Researcher: The target is the DUF2218 domain-containing protein, and these are the starting sequences.
Target: MGMISASNAVRTATGMIRRLKPGYRLELLSFKKDRSVTITRLGPGSLVVAEAGFEHHRWEVGEDEALRLLRDAIDREFPRSHQLRFSVRQDAGAE
Starting binder: MSAAMRDARRYLRELEREMMAELGKGPMPPVYFEDDDPNLDPEMRLFLRTMKRIQRRLARRLAQ

The two are predicted to dock like this:
Amino acid sequence: MGMISASNAVRTATGMIRRLKPGYRLELLSFKKDRSVTITRLGPGSLVVAEAGFEHHRWEVGEDEALRLLRDAIDREFPRSHQLRFSVRQDAGAE
Amino acid sequence: MSAAMRDARRYLRELEREMMAELGKGPMPPVYFEDDDPNLDPEMRLFLRTMKRIQRRLARRLAQ
Repeated sequence: MGMISASNAVRTATGMIRRLKPGYRLELLSFKKDRSVTITRLGPGSLVVAEAGFEHHRWEVGEDEALRLLRDAIDREFPRSHQLRFSVRQDAGAE
Repeated sequence: MSAAMRDARRYLRELEREMMAELGKGPMPPVYFEDDDPNLDPEMRLFLRTMKRIQRRLARRLAQ
């Protein structure tokens, strides 16, 4: 049971965020999908980080700050033993 | 293959190496990647498919 460390989950997300096209979002969800951390690309150097679960936050930031916020949000919403789902979705407003 | 695709492949190889090196060194919670969306760009599809393959390798190694 178990596949990767939290550090490698963050590193995985980092690679995906850097390749995320405008209008798309990276979603990290708990198994039950009742907690989430999402990163949406608005444009070059412009991302929205949103947290919905134990805490609720929304930040519009550059890439470096987005990665710091992502690490903190992952630690809050997906503690050490919790399952985590990654997906990439086109943002609804992009249609 | 484009330069962006070669860069993505390099990043993924390095990530796989790091994951294999961490195997067995602490808690490793389950991580799942959703199935590929056929409308995703090629770089992102490569990323998701490769991560799923890496996860299968890790699972096999842990089951030994």
Structures and outcomes here are computed, not measured: how each sequence change affects binding is inferred from a structure prediction model's own rating of the interface. Begin with A8Q, on the binder's helix 1.

Modeller: This variant is predicted to bind much more weakly, so the start remains the running best. Binder A8 rests against target R19, a helix residue. Q8 has no reliable placement there. A longer, polar side chain probably suits this tight spot less well than a small one.

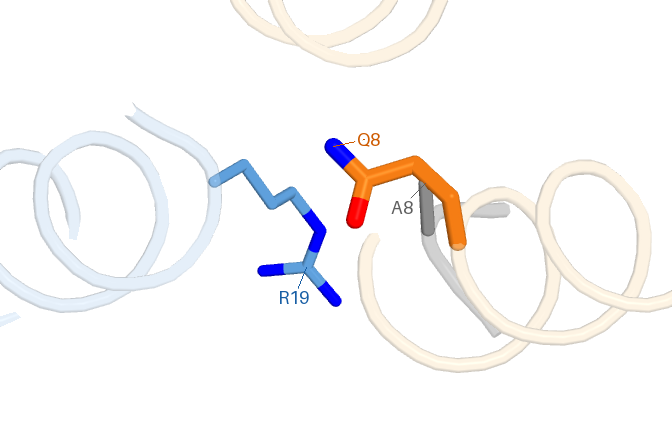
A8Q on the binder, laid onto the earlier design's pose, with the old side chain gray, the new one orange and target R19 blue. In every panel, a dashed line is a polar contact in that particular model; the text counts only contacts that most of the models share.

Researcher: Further along the same helix, what does L15H do?

Modeller: Predicted affinity decreases sharply, and L15 stays. In the running best, L15 lies against target R11 and T12. H15 still touches R11 but loses T12, and binder residues P27, M28 and P30 lose contacts with target R80, M3 and M1. Histidine is more polar than leucine, which may cost greasy contact here.

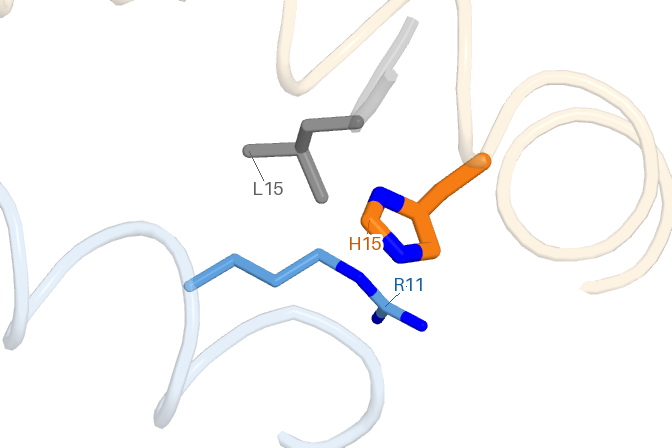
L15H on the binder, with the old binder laid onto the new pose, beside target R11.

Researcher: Now helix 2 of the binder. What about F47Y?

Modeller: The predicted effect is strongly negative, and F47 is kept. F47 nestles against target G15, M16 and R19, but the model can't settle Y47 in that place. The two side chains differ only by a hydroxyl, so the likely problem is a polar group brought into a greasy contact.

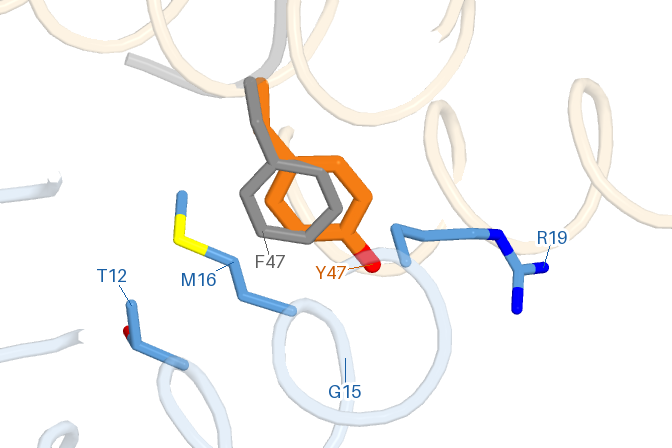
F47Y on the binder, with target T12, G15, M16 and R19.

Researcher: Next, a double variant: D7Y on helix 1 and V31W on strand 1.

Modeller: It is expected to be a much weaker binder, and neither substitution is carried forward. D7 forms a salt bridge with target R19, while V31 sits against target I4 and F86. Neither new side chain is placed with confidence. Tyrosine can't replace the lost negative charge and tryptophan is far bulkier than valine, but the pair doesn't show which matters more.

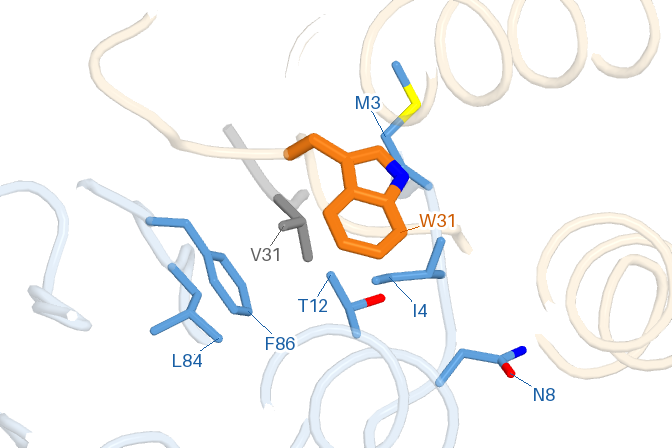
V31W on the binder, laid onto the earlier design's pose, with target M3, I4, N8, T12, L84 and F86.

Researcher: And M19T on helix 1 together with L40I in the loop before helix 2?

Modeller: The modelled interaction gets much weaker, so both original residues stay. M19 covers target I4 and N8, and L40 touches Y24 and V88 on the target's strands. Both contacts become uncertain. Threonine is shorter and more polar than methionine, a plausible cost, though L40I may contribute too.

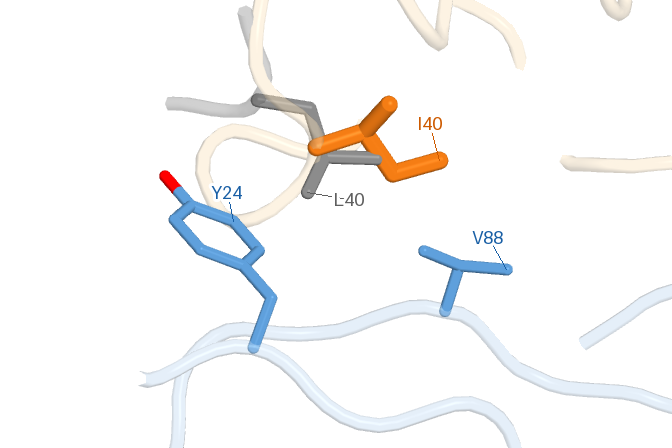
L40I on the binder, with target Y24 and V88.

Researcher: What happens with Y32D, in the middle of the binder's strand?

Modeller: Predicted affinity drops by a large margin, and the running best is unchanged. Y32 lies against target Q83, and its backbone hydrogen-bonds with the backbones of target L84 and F86. With D32, none of this is modelled dependably. Aspartate is small and charged and has no ring to lay against the target, which may be why.

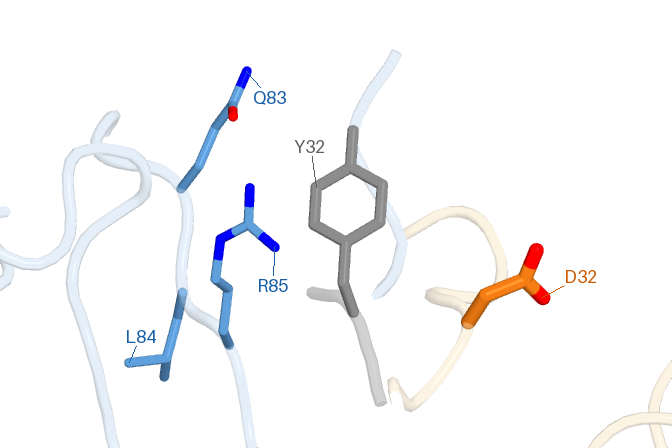
Y32D on the binder, laid onto the earlier design's pose, with target Q83, L84 and R85.

Researcher: Try P29D, just before the strand, with F33W within it.

Modeller: This variant is predicted to bind much more weakly; P29 and F33 remain. P29 touches target R80, and F33 reaches target T12 and F86. Both replacements lack a trustworthy position. Tryptophan's extra bulk could be hard to fit at 33, but the two effects can't be separated.

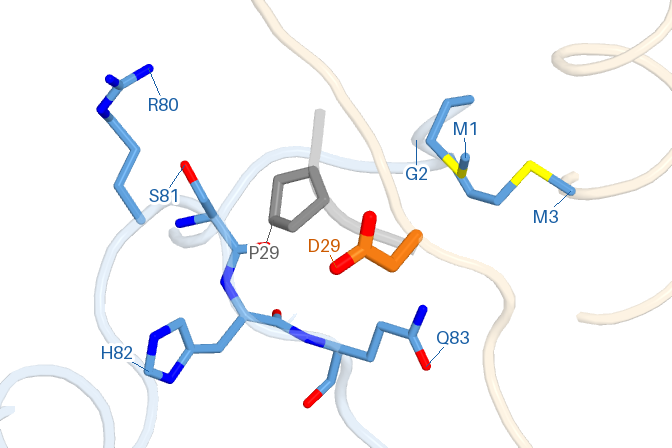
P29D on the binder, laid onto the earlier design's pose, with target M1, G2, M3, R80, S81, H82 and Q83.

Researcher: Another pair on that strand: P30E and V31I.

Modeller: It is expected to be a stronger binder, and both substitutions join the running best. P30 touched target M1 and Q83 and paired through its backbone with L84. E30 pairs with both H82 and L84 and adds a hydrogen bond to Q83. I31 keeps the contact with F86 but not I4. Elsewhere, binder E43 gains a salt bridge with target R19, while P27 and M28 lose contacts with R80 and M3. Glutamate's backbone can hydrogen-bond more freely than proline's, which may help, but credit can't be divided between the two.

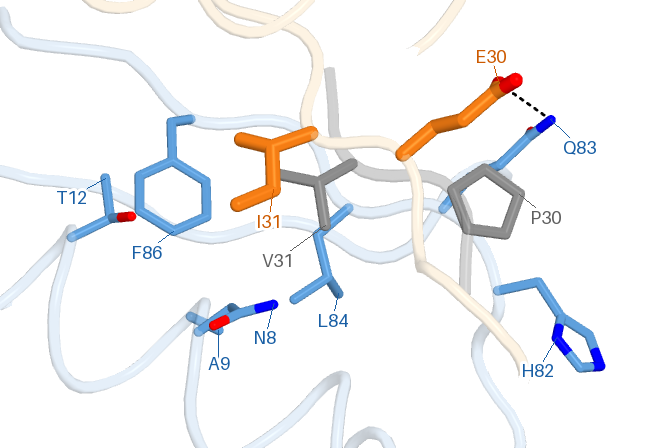
P30E and V31I on the binder, with target N8, A9, T12, H82, Q83, L84 and F86.

Researcher: On that new running best, what does F33E do?

Modeller: The predicted effect is negative, and large. F33 stays. Its ring sits among target T12, M16 and F86, and E33 finds no dependable place there. A negative charge is likely a poor match for such a greasy neighbourhood.

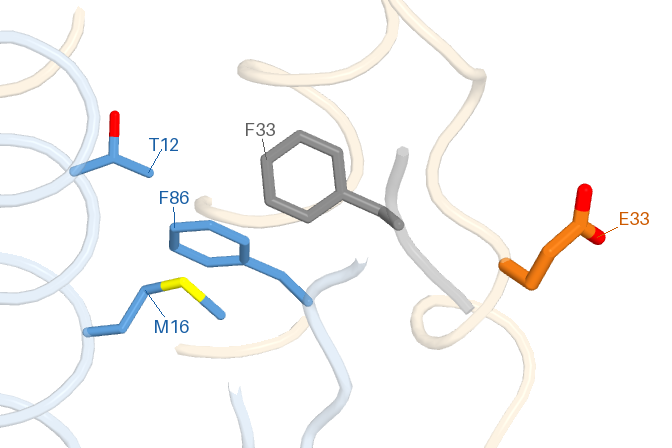
F33E on the binder, laid onto the earlier design's pose, with target T12, M16 and F86.

Researcher: A8D and E30Y together?

Modeller: The modelled interaction gets much weaker, so A8 and E30 are retained. A8 rests on target R19; E30 pairs with the backbones of H82 and L84 and hydrogen-bonds to Q83. Both sites lose their confident placement. Aspartate could in principle attract R19, yet the prediction shows no such gain, and the contacts don't say which substitution does the harm.

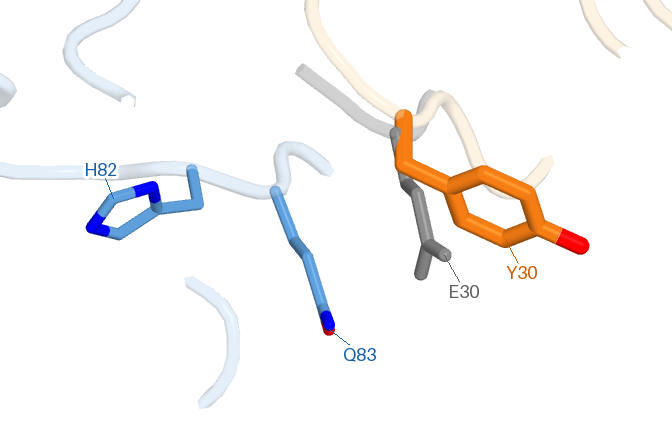
E30Y on the binder, with target H82 and Q83.

Researcher: Back to position 15, this time with L15G.

Modeller: Predicted affinity falls steeply, and L15 is kept again. The leucine covers target R11 and T12; G15 makes no contact the model is sure of. Glycine has no side chain, so the greasy surface is simply gone, which probably explains the loss.

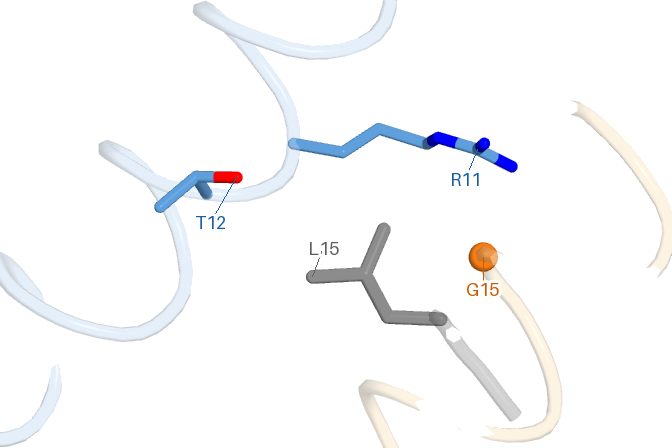
L15G on the binder, laid onto the earlier design's pose, with target R11 and T12.

Researcher: How about Y11F on helix 1 with Y32H on the strand?

Modeller: This variant is predicted to bind more tightly, and both substitutions are carried forward. Y11 hydrogen-bonded to the backbones of target R11 and G15; F11 gives that up but still lies on G15. H32 keeps the hydrogen bond to Q83 and the backbone pairing with L84 and F86, though it no longer rests against Q83. Binder D36 gains a salt bridge with target R89, while E18 loses a contact with R11 and E30 its hydrogen bond to Q83. Both new residues keep a ring, which may be why they are tolerated, but their shares in the gain are unknown.

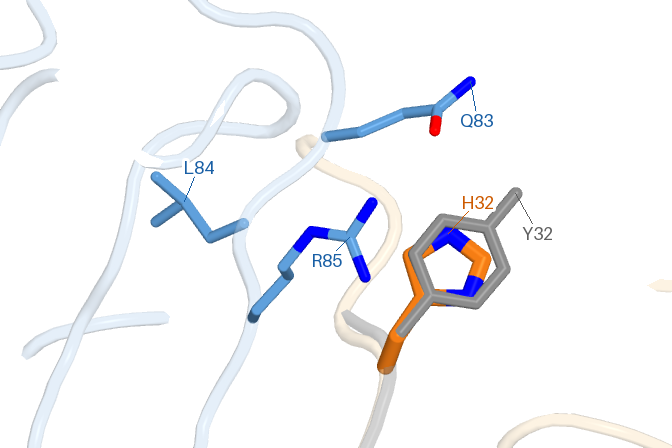
Y32H on the binder, with target Q83, L84 and R85.

Researcher: Then F11L with E34P?

Modeller: It is expected to be a much weaker binder, and the running best stands. F11 lies on target G15. E34 forms salt bridges with target R85 and R89 and pairs through its backbone with F86. Neither L11 nor P34 is placed confidently. Proline brings no negative charge for those arginines, a likely cost, though F11L may add to it.

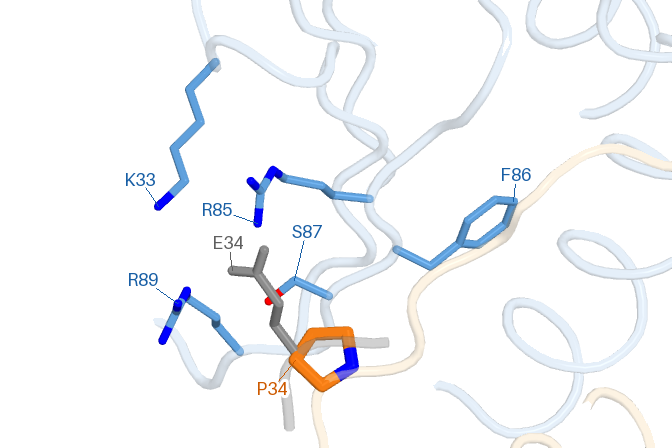
E34P on the binder, with target K33, R85, F86, S87 and R89.

Researcher: E14D and L15R, side by side on helix 1?

Modeller: The predicted effect is negative, though less severe than for L15H or L15G, and neither substitution is kept. Residue 14 has no steady target contact before or after. R15 hydrogen-bonds to target N8 and T12, but it also brings a positive charge close to R11. Binder E22 gains a salt bridge with R11, while M19 loses N8 and F33 loses M16. As with the other changes at 15, losing the greasy leucine probably matters.

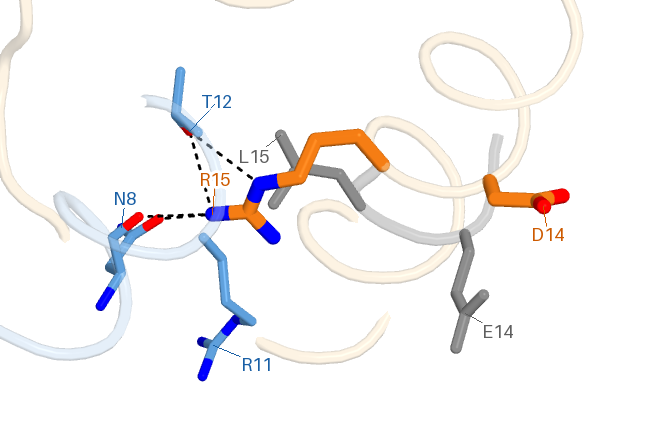
E14D and L15R on the binder, with target N8, R11 and T12.

Researcher: And P27N, in the loop after helix 1?

Modeller: Predicted affinity is essentially unchanged, so P27 stays. Its backbone hydrogen bond to target S5 disappears, and N27 only grazes M3. Binder E34 and D36 lose salt bridges with target R89, and E30 loses its pairing with H82, while H32 regains contact with Q83. On contacts alone one might expect a loss; they don't explain the level result.

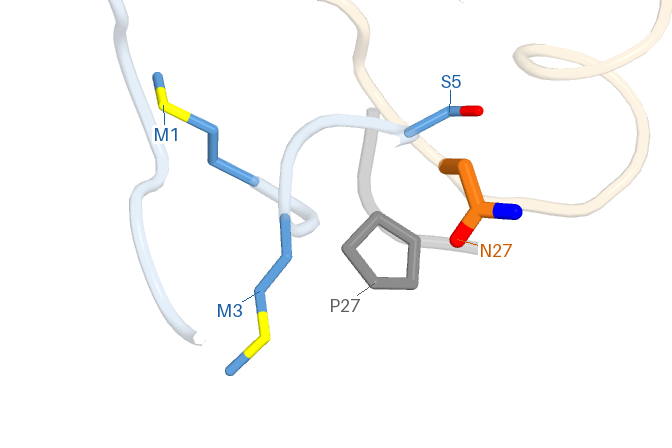
P27N on the binder, with target M1, M3 and S5.

Researcher: Position 29 again, now as P29V.

Modeller: This variant is predicted to bind much more tightly, and V29 enters the running best. P29 merely touched target S5. V29 pairs through its backbone with M3 and I4, and its side chain meets I4, H82, Q83 and L84. Nearby, L15 reaches N8, M19 reaches I4 and E22 hydrogen-bonds to S5, though F33 loses M16. Valine probably helps by offering a greasy side chain and a backbone freer to hydrogen-bond than proline's.

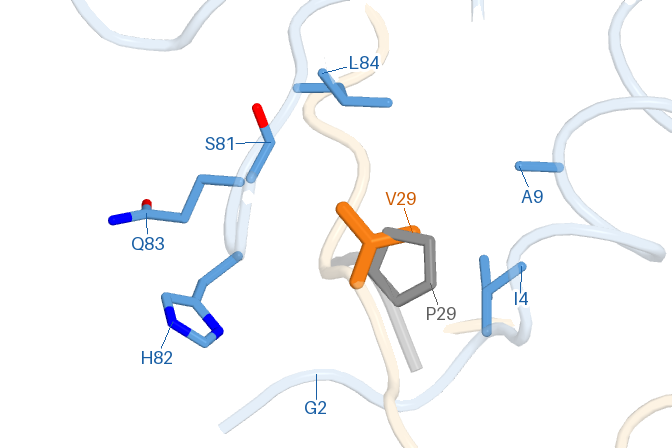
P29V on the binder, with target G2, I4, A9, S81, H82, Q83 and L84.

Researcher: F33H with M44Q, which sits on helix 2?

Modeller: The modelled interaction gets far weaker, and both original residues remain. F33 contacts target T12 and F86, but H33 only brushes G2 and F86. M44 fills a space between M16, R19, L20 and V88, where Q44 keeps just light touches on R19 and L20. A new salt bridge between binder E14 and target R11 doesn't rescue it. Both changes swap greasy for polar, a likely shared fault.

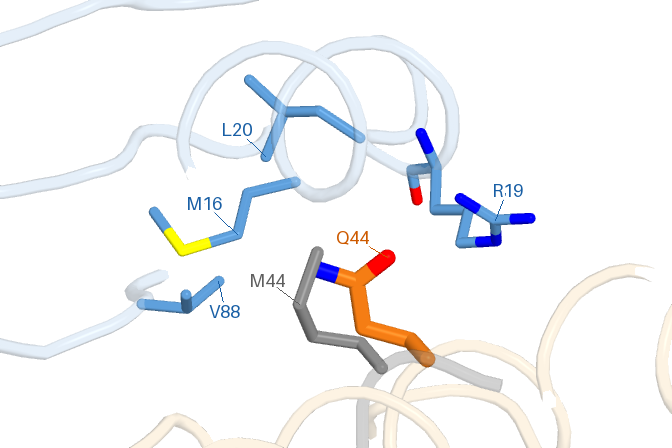
M44Q on the binder, with target M16, R19, L20 and V88.

Researcher: D7E and V29I?

Modeller: The predicted strength hardly moves, and the running best keeps D7 and V29. E7 preserves the salt bridge with target R19. I29 preserves the backbone pairing with M3 and I4 and the contacts with Q83 and L84, but trades I4 and H82 for A6 along its side chain. Charge is conserved at one site and greasy character at the other, which fits the small effect.

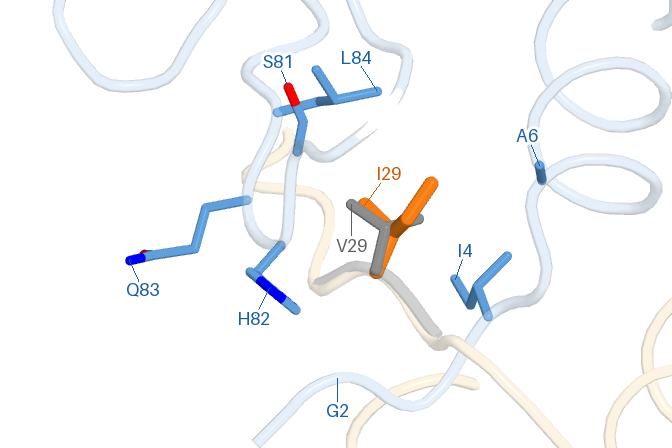
V29I on the binder, with target G2, I4, A6, S81, H82, Q83 and L84.

Researcher: Finally, L23W and M28V, both in the loop after helix 1.

Modeller: Predicted affinity decreases greatly, so neither is adopted. L23 sits on target M3, which W23 scarcely meets. M28 spans G2, M3, I4 and S5, while V28 holds only M3 and I4. V29 also loses its contact with I4. Valine is shorter than methionine, so reduced coverage is a reasonable guess, but L23W can't be excluded as a cause.

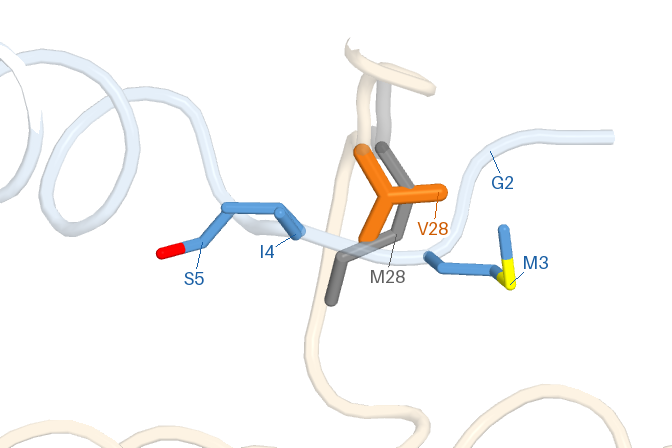
M28V on the binder, with target G2, M3, I4 and S5.

Researcher: Which design comes out best overall?

Modeller: The running best that gained P29V. It also carries P30E, V31I, Y11F and Y32H, and is predicted to bind far more tightly than the start.
Final binder: MSAAMRDARRFLRELEREMMAELGKGPMVEIHFEDDDPNLDPEMRLFLRTMKRIQRRLARRLAQ

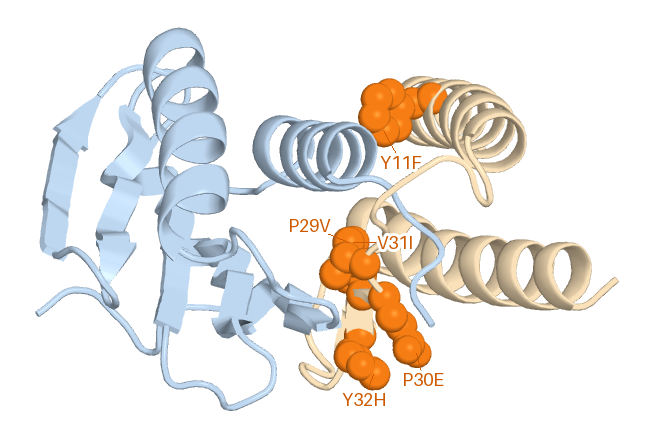
The whole final complex, target pale blue and binder pale orange, with the side chains that differ from the start as orange spheres.

Researcher: So what does this target want from a binder?

Modeller: The predictions favor three things.

First, greasy side chains against the target's helix and its surroundings. L15 covers N8, R11 and T12, and every replacement tried there is predicted to weaken binding. F47, against G15, M16 and R19, doesn't tolerate even an added hydroxyl. F33, near T12 and F86, should not become glutamate; tryptophan and histidine also fare badly, though only in paired variants. M19, L23, M28, L40 and M44 look worth keeping on the same grounds, but they too were changed only in pairs. A8 should stay small, and position 11 accepts tyrosine or phenylalanine.

Second, a well-paired strand. Binder residues 29 to 34 run along target M3, I4 and H82 to F86. Valine at 29 is the clearest single gain, and isoleucine seems equally acceptable. E30 with I31 is favored as a pair. Position 32 suits tyrosine or histidine, not aspartate.

Third, negative charge facing the target's arginines: D7 or E7 and E43 toward R19, E18 toward R11, and E34 and D36 toward R85 and R89. E18, D36 and E43 were never changed, so their value is inferred from contacts alone.

What to avoid is polar or charged residues in the greasy contacts, and probably proline within the paired strand.